# Nanobody recognition of a hemerythrin family protein

## The tyrosine shared by all three loops

The most distinctive feature of this site is a tyrosine on one of the target's helices, touched by all three loops of the starting nanobody. The target is a hemerythrin family protein from Dechloromonas agitata. Structures and outcomes alike are computed, not measured: every effect below rests on how a structure prediction model scores the interface. Whether any of these designs really binds is unknown.

Target sequence: MRITWGPDLQLGHRVIDGQHEELINLLNELDGAVAGDGALLADVLRRLDAYVLFHFSTEESLMRSLHQPEWLAAHRDEHRHFIAQMAAVREQARSCPAETVARLAEYLTQWLREHILVSDRRLVLALNQHAAADRLASTR

Starting nanobody sequence: EVQLQASGGGLVQAGGSLRLSCAASRSISEFVIFGWYRQAPGKQRELVASIFLFGVTYYPDSVKGRFAISRDNAENTVYLQMNSLKPEDTAVYYCNTKNDGMEDFWGQGTQVTVSS

Predicted complex (target, then binder):
Amino acid sequence: MRITWGPDLQLGHRVIDGQHEELINLLNELDGAVAGDGALLADVLRRLDAYVLFHFSTEESLMRSLHQPEWLAAHRDEHRHFIAQMAAVREQARSCPAETVARLAEYLTQWLREHILVSDRRLVLALNQHAAADRLASTR
Amino acid sequence: EVQLQASGGGLVQAGGSLRLSCAASRSISEFVIFGWYRQAPGKQRELVASIFLFGVTYYPDSVKGRFAISRDNAENTVYLQMNSLKPEDTAVYYCNTKNDGMEDFWGQGTQVTVSS
């Protein structure tokens, strides 16, 4: 499934929104690679995996400033769970029928879309509230 | 649309074992992933096991080595074997899956209580 980058996906944090746009670009490349040869698919999955790890690390680093360790742990568990699923797709995709590959690509796409719209939205709201509170404390 | 029925909860002493069952109203081979989640009072719901296509499983560190998820396509049932139970495992346990449209389907919870 192709995803159009637009206002409904923008959360209001410049760094996170920029990384989410790049994730969407990679997911659209994955959608286009499903019908391609196995080398193209493997390359897209490798680049997506690397960028997902980078992006999740960015989110977890930003979350440390919020001083909510139970929430950080839960968010990290969500990330680790997806990374394990993506590793399984990378290991198995080239030995699967094209229909199964398409289902797996759709699963990864929808998971990341939902993570952005639900988990990361909550995170961005908290980051923006924290930044506003810090500015008020600094301008006393 | 799928209906999930979780069962097998109960009271068990620390160190004991329980096996939870999640029966599905449709063939479980139609779904990419099944998961078991738990929620203790005042806590957020957390994943404790998942089983993905190809039989690939995932466990968070808090239960790894003690819990085992499995599926039985002939019985349309997903299981959670819980061993070496601790009081911290006390929670309501839920099973979950997603359809091809990524809509979540949740079973009713089953209470697990681990006494010291």

Numbering runs sequentially along each chain shown, not by an antibody scheme. The tyrosine is the target's Tyr107. In the starting design, the binder's Val32 and Ile33 (CDR1), Phe52 (CDR2) and Met102 (CDR3) all pack against it. Nearby, the target offers greasy side chains (Ala88, Val89, Leu104), a basic group (Arg80, His81, Arg103) and, near CDR3, Gln110 and the acidic Glu114. Each design below is compared with the parent, the best design so far.

## The His81 edge and the CDR3 loop

The first mutation is tyrosine 58 to serine, in CDR2. With it introduced, the predicted affinity for the target falls sharply, and the parent stays as it is. In the parent, Tyr58 packs against the target's Arg80 and His81. The model cannot place Ser58 reliably. A likely reason is size: serine has no ring to cover those two residues.

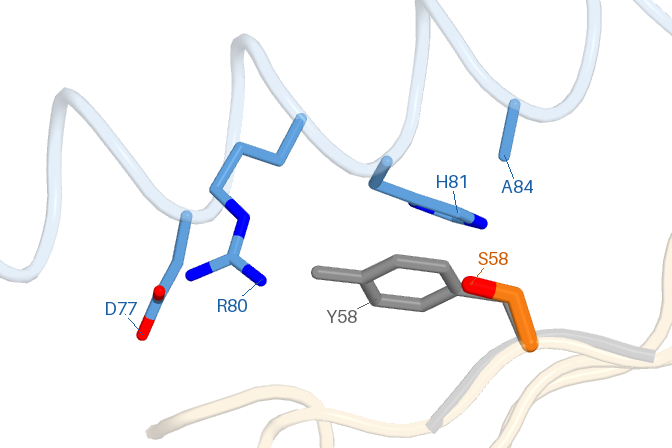
Tyrosine 58 to serine, laid onto the earlier design's pose, near the target's Asp77, Arg80, His81 and Ala84; the old side chain is gray, the new one orange and the target's residues blue. Each close-up shows one of several predicted models, with close polar atoms joined by dashes; some don't hold up in repeat predictions, and the text doesn't count them.

The next design carries glycine 101 to arginine, in CDR3. Scored against the parent, its binding is judged far worse by the model, so the mutation is not kept. Gly101 makes no steady contact with the target, and the position of Arg101 is uncertain, so the contacts don't explain the drop. Swapping the smallest residue for a long, charged one may simply disturb the loop.

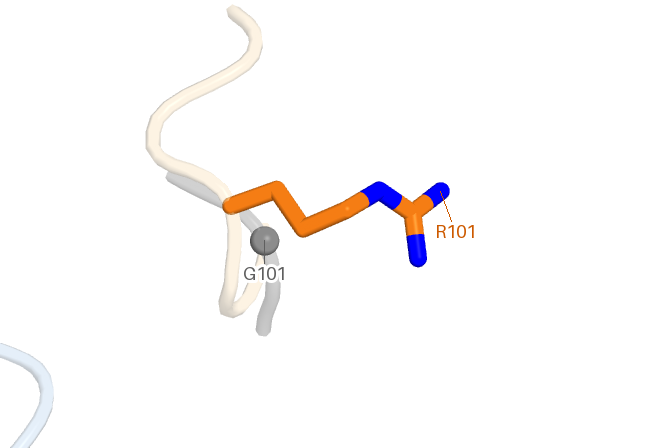
Glycine 101 to arginine, with no target residue close enough to be drawn.

## The greasy patch under CDR1 and CDR2

Two mutations come together here: valine 32 to alanine in CDR1 and phenylalanine 52 to isoleucine in CDR2. Against the target, this variant is predicted to perform far worse than the parent, which is retained. Val32 packs on Tyr107, while Phe52 covers Gln85, Ala88, Val89, Leu104 and Tyr107. Neither replacement is placed with confidence. Both are smaller, so lost greasy contact is a plausible cause, but the pair cannot be separated.

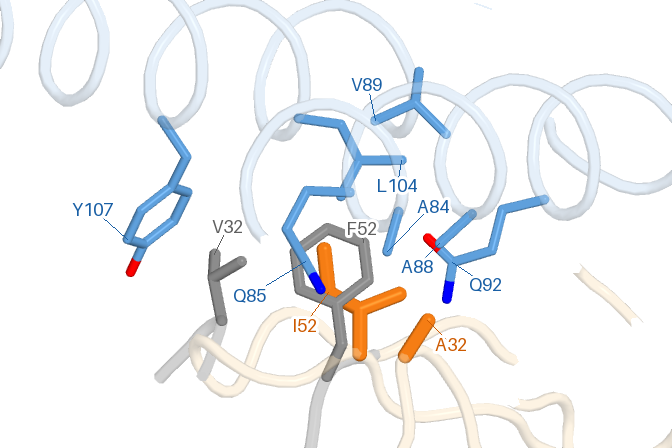
Phenylalanine 52 to isoleucine and valine 32 to alanine, near the target's Ala84, Gln85, Ala88, Val89, Gln92, Leu104 and Tyr107.

Next is serine 50 to threonine, also in CDR2. With this mutation, the modelled affinity drops steeply, and the parent is unchanged. Ser50 hydrogen-bonds to the target's His81 and packs against it; Thr50 has no dependable position. Threonine keeps the hydroxyl and adds only a methyl group, which suggests that there is little spare room here.

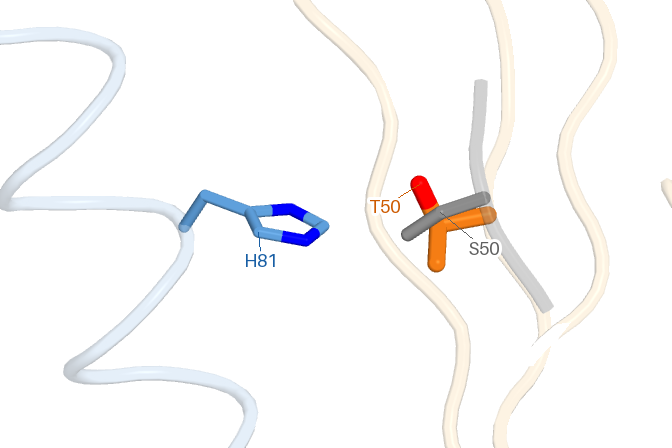
Serine 50 to threonine, near the target's His81.

Phenylalanine 52 is then changed to serine, this time alone. The model judges binding to be far worse than the parent's, and the mutation is dropped. The broad contact of Phe52 with Gln85, Ala88, Val89, Leu104 and Tyr107 has no trustworthy counterpart for Ser52. A small, polar side chain is probably a poor match for so greasy a surface.

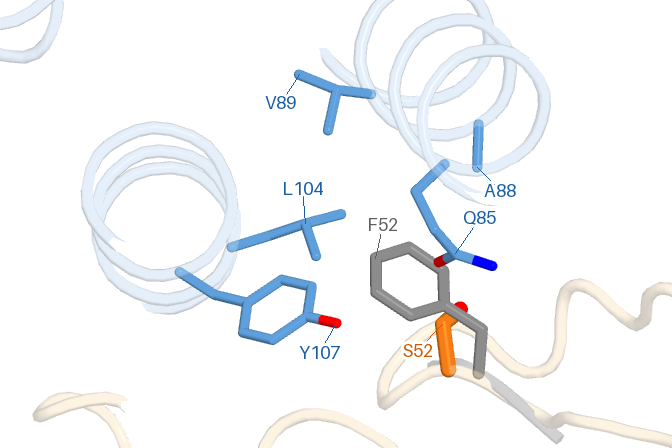
Phenylalanine 52 to serine, near the target's Gln85, Ala88, Val89, Leu104 and Tyr107.

The following design pairs leucine 53 to histidine in CDR2 with aspartate 100 to lysine in CDR3. Its computed performance against the target is far below the parent's, which remains in place. Leu53 packs on Leu104, and Asp100 forms a salt bridge with the target's Arg103. Neither new side chain settles into a clear position. Lysine would set positive charge against positive charge at Arg103, a likely penalty, though histidine 53 may share the blame.

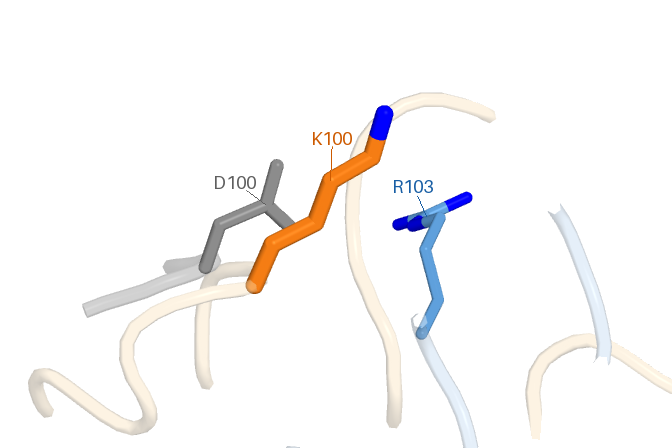
Aspartate 100 to lysine, laid onto the earlier design's pose, near the target's Arg103.

Another pair stays within CDR2: phenylalanine 52 to leucine and leucine 53 to isoleucine. With both introduced, the predicted affinity rises, and this design becomes the new parent. The contacts don't explain the gain. Leu52 makes only light contact with Gln85, Ala88 and Leu104, less than Phe52 did, and Ile53 grazes Thr100, Arg103 and Leu104. Elsewhere, Val32 now packs on Arg103, while Ser50 no longer packs on His81. The two mutations cannot be credited separately.

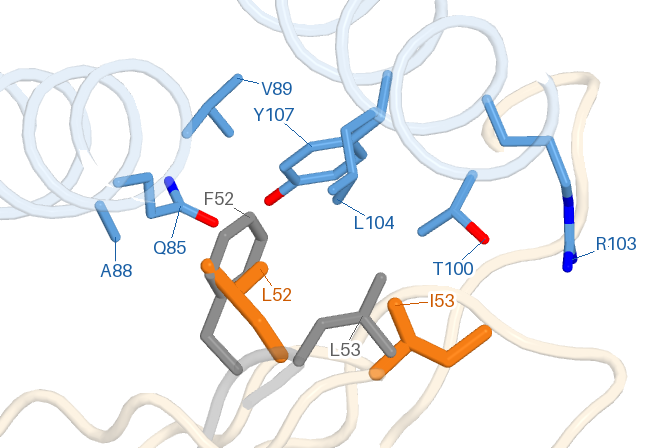
Phenylalanine 52 to leucine and leucine 53 to isoleucine, near the target's Gln85, Ala88, Val89, Thr100, Arg103, Leu104 and Tyr107.

## The polar end near Glu114

In CDR3, methionine 102 is changed to asparagine. Scored against the parent, the variant is predicted to bind better, so it takes over as the parent. Met102 packs on Tyr107, Gln110 and Trp111. Asn102 keeps all three contacts and adds a hydrogen bond to Glu114, a sensible match between a polar side chain and an acidic one. Ile33 and Leu52 also gain packing on Gln85, and the backbone of Ser29 now hydrogen-bonds to Arg103.

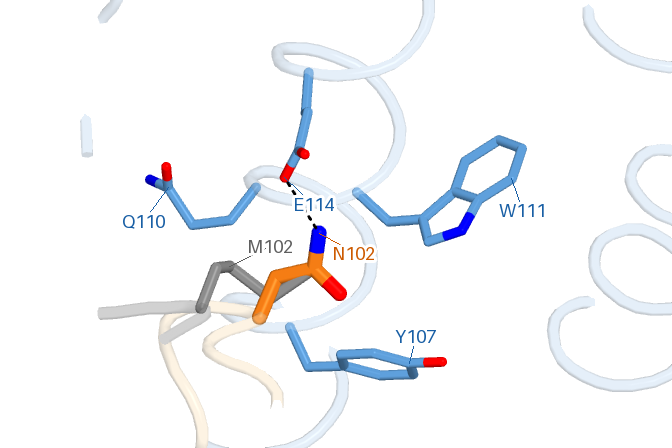
Methionine 102 to asparagine, near the target's Tyr107, Gln110, Trp111 and Glu114.

Back in CDR2, the mutation is serine 50 to arginine. The model expects this variant to perform far worse against the target than the parent, which is kept. Ser50 hydrogen-bonds to His81, whereas Arg50 has no settled placement. Arginine is much larger, and even threonine's extra methyl is predicted to be costly here, so limited space is again the likely reason.

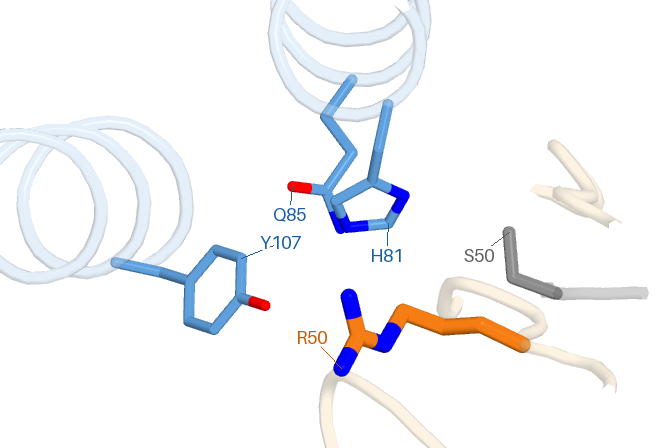
Serine 50 to arginine, near the target's His81, Gln85 and Tyr107.

The next design combines tyrosine 58 to arginine with asparagine 102 to histidine. Together they bring a large fall in predicted affinity, and the parent carries on. Tyr58 now packs on His81 and Ala84, and Asn102 has its packing and its hydrogen bond to Glu114. The model gives no firm position for either replacement. Arginine brings a positive charge to a basic edge, a possible cause, but the effect of histidine cannot be told apart from it.

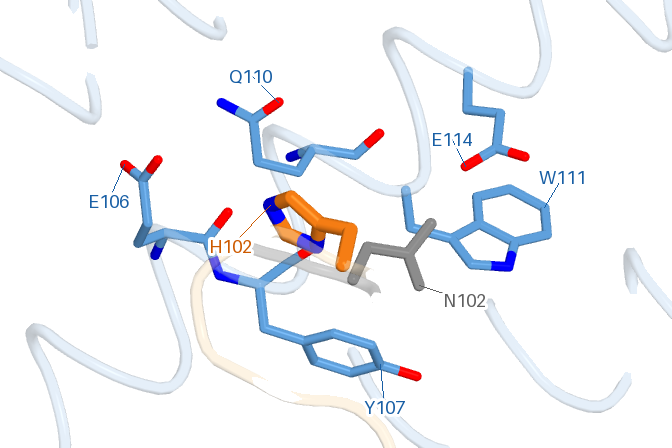
Asparagine 102 to histidine, laid onto the earlier design's pose, near the target's Glu106, Tyr107, Gln110, Trp111 and Glu114.

Leucine 52 to phenylalanine and asparagine 102 to methionine come next, restoring the starting residues at both positions. Binding is judged far worse in the model, and neither mutation is carried forward. Phe52 regains packing on Gln85, Ala88, Val89 and Tyr107, so the added contact does not bring a better result. Met102 keeps its packing but loses the hydrogen bond to Glu114, which may contribute. The Ser29 backbone bond to Arg103 and Val32's packing on Arg103 and Leu104 also disappear.

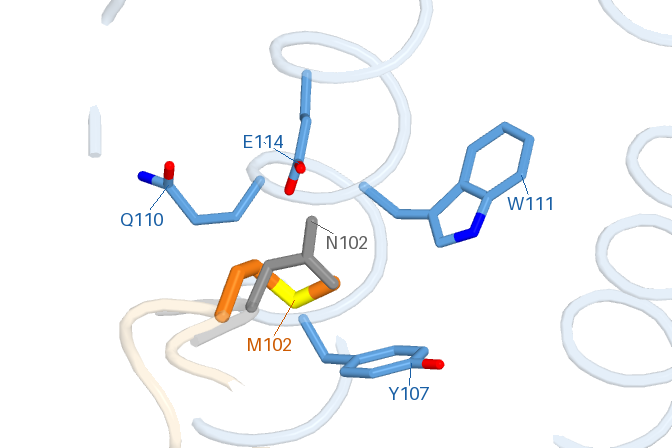
Asparagine 102 to methionine, near the target's Tyr107, Gln110, Trp111 and Glu114.

## Tyr58 and Ile33 at either side of His81

Tyrosine 58 is now changed to isoleucine. Against the target, the variant is predicted to do far worse than the parent, which stands. Tyr58's packing on His81 and Ala84 gives way to an ill-defined Ile58. Isoleucine is greasy but has no aromatic ring, so the ring itself probably matters here.

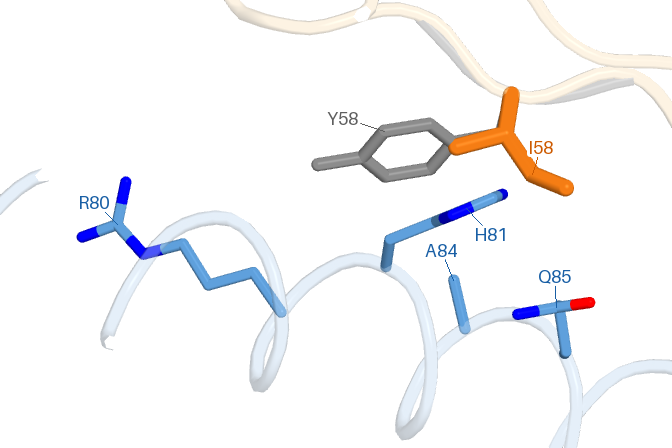
Tyrosine 58 to isoleucine, laid onto the earlier design's pose, near the target's Arg80, His81, Ala84 and Gln85.

Isoleucine 33 to glutamate, in CDR1, is paired with leucine 52 to phenylalanine. The computed affinity falls, though less drastically than in many other designs, and the parent is unchanged. Ile33 packs on Gln85 and Tyr107; Glu33 instead hydrogen-bonds to His81 and Gln85. Phe52 again packs widely, now including Leu104, while Val32 loses Arg103 and Leu104. The new hydrogen bonds may not repay the lost greasy contact with Tyr107, but the mutations are not separated.

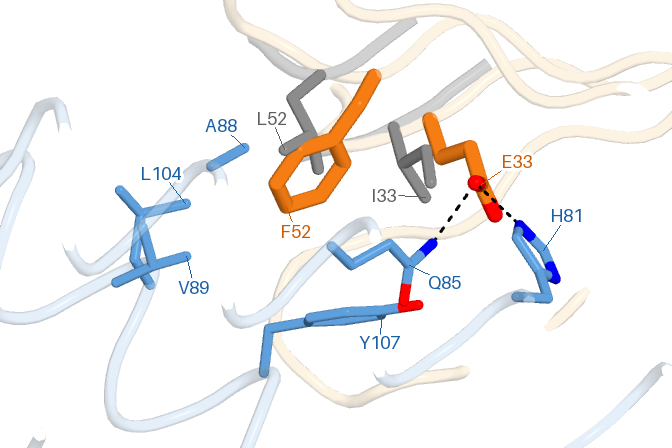
Leucine 52 to phenylalanine and isoleucine 33 to glutamate, near the target's His81, Gln85, Ala88, Val89, Leu104 and Tyr107.

Position 58 changes once more, from tyrosine to lysine. The model rates binding as far worse than the parent's, and the mutation is set aside. Contact with His81 and Ala84 is replaced by a lysine of uncertain position. It lacks the ring and adds positive charge near Arg80, both plausible handicaps.

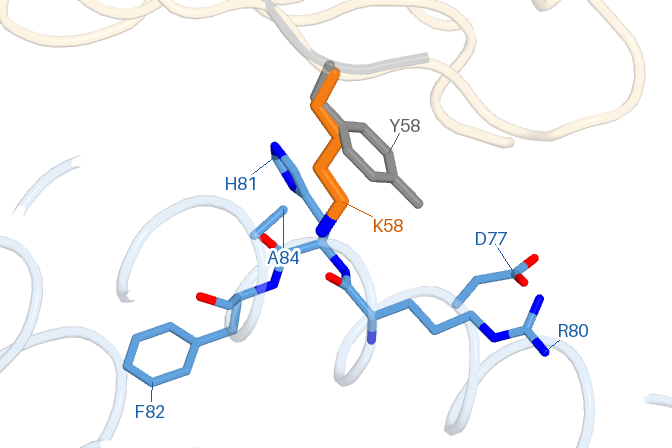
Tyrosine 58 to lysine, laid onto the earlier design's pose, near the target's Asp77, Arg80, His81, Phe82 and Ala84.

The last design changes isoleucine 33 to asparagine, alone. Its predicted performance against the target is worse than the parent's, so the parent is kept. Asn33 still packs on Tyr107 but loses Gln85. Asp61 gains a salt bridge with Arg80, yet the Ser29 backbone bond to Arg103 and Ile53's packing on Leu104 are lost. A polar side chain is probably less suited than isoleucine to lying against Tyr107.

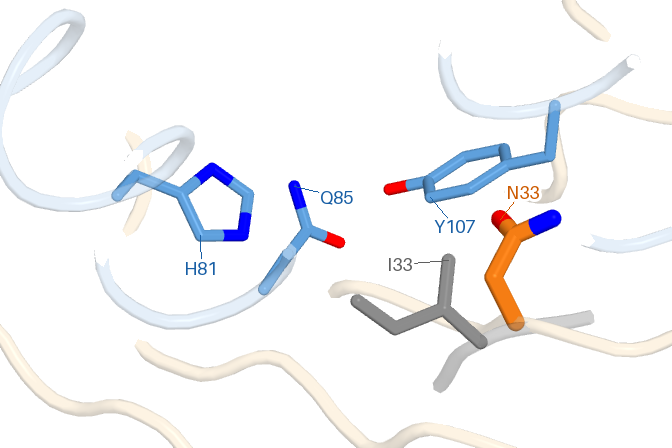
Isoleucine 33 to asparagine, near the target's His81, Gln85 and Tyr107.

## The complete interface

The best design overall is the starting nanobody with phenylalanine 52 to leucine, leucine 53 to isoleucine and methionine 102 to asparagine. It is predicted to bind far better than the starting design, and its modelled interface is confident.

Final nanobody sequence: EVQLQASGGGLVQAGGSLRLSCAASRSISEFVIFGWYRQAPGKQRELVASILIFGVTYYPDSVKGRFAISRDNAENTVYLQMNSLKPEDTAVYYCNTKNDGNEDFWGQGTQVTVSS

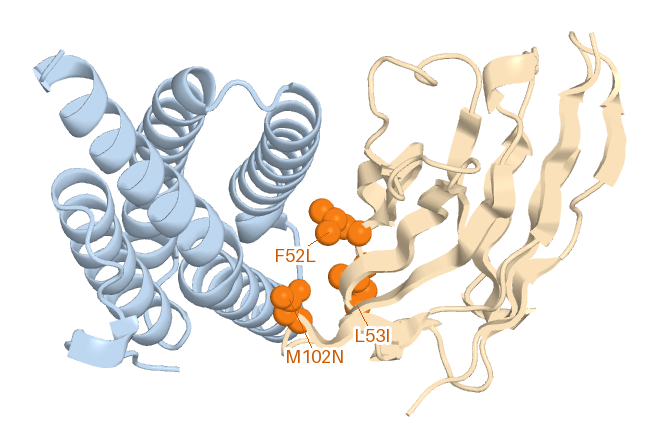
The whole final complex, with the target pale blue, the binder pale orange and the side chains that differ from the start shown as orange spheres.

## What this target wants from a binder

The predictions favor a greasy center with polar contacts around it. At position 58 they favor tyrosine against His81 and Ala84: serine, isoleucine and lysine each score far worse alone, as does arginine alongside a second mutation. At position 50 they favor a small serine that bonds to His81, and even threonine appears too large.

Isoleucine suits position 33, beside Tyr107 and Gln85; asparagine alone is predicted to be worse, and glutamate is worse in a pair. Leucine 52 and isoleucine 53 are favored together, with their shares unknown. Serine at 52 is best avoided, while the case against phenylalanine comes only from paired mutations.

In CDR3, asparagine 102 combines packing on Tyr107, Gln110 and Trp111 with a hydrogen bond to Glu114. An acidic residue at position 100 suits Arg103, and lysine there looks unwise, though it was tried only alongside histidine 53. Arginine at position 101 is also disfavored. More contact alone is no guide: phenylalanine 52 touches more of the target than leucine, yet both designs that restore it score worse.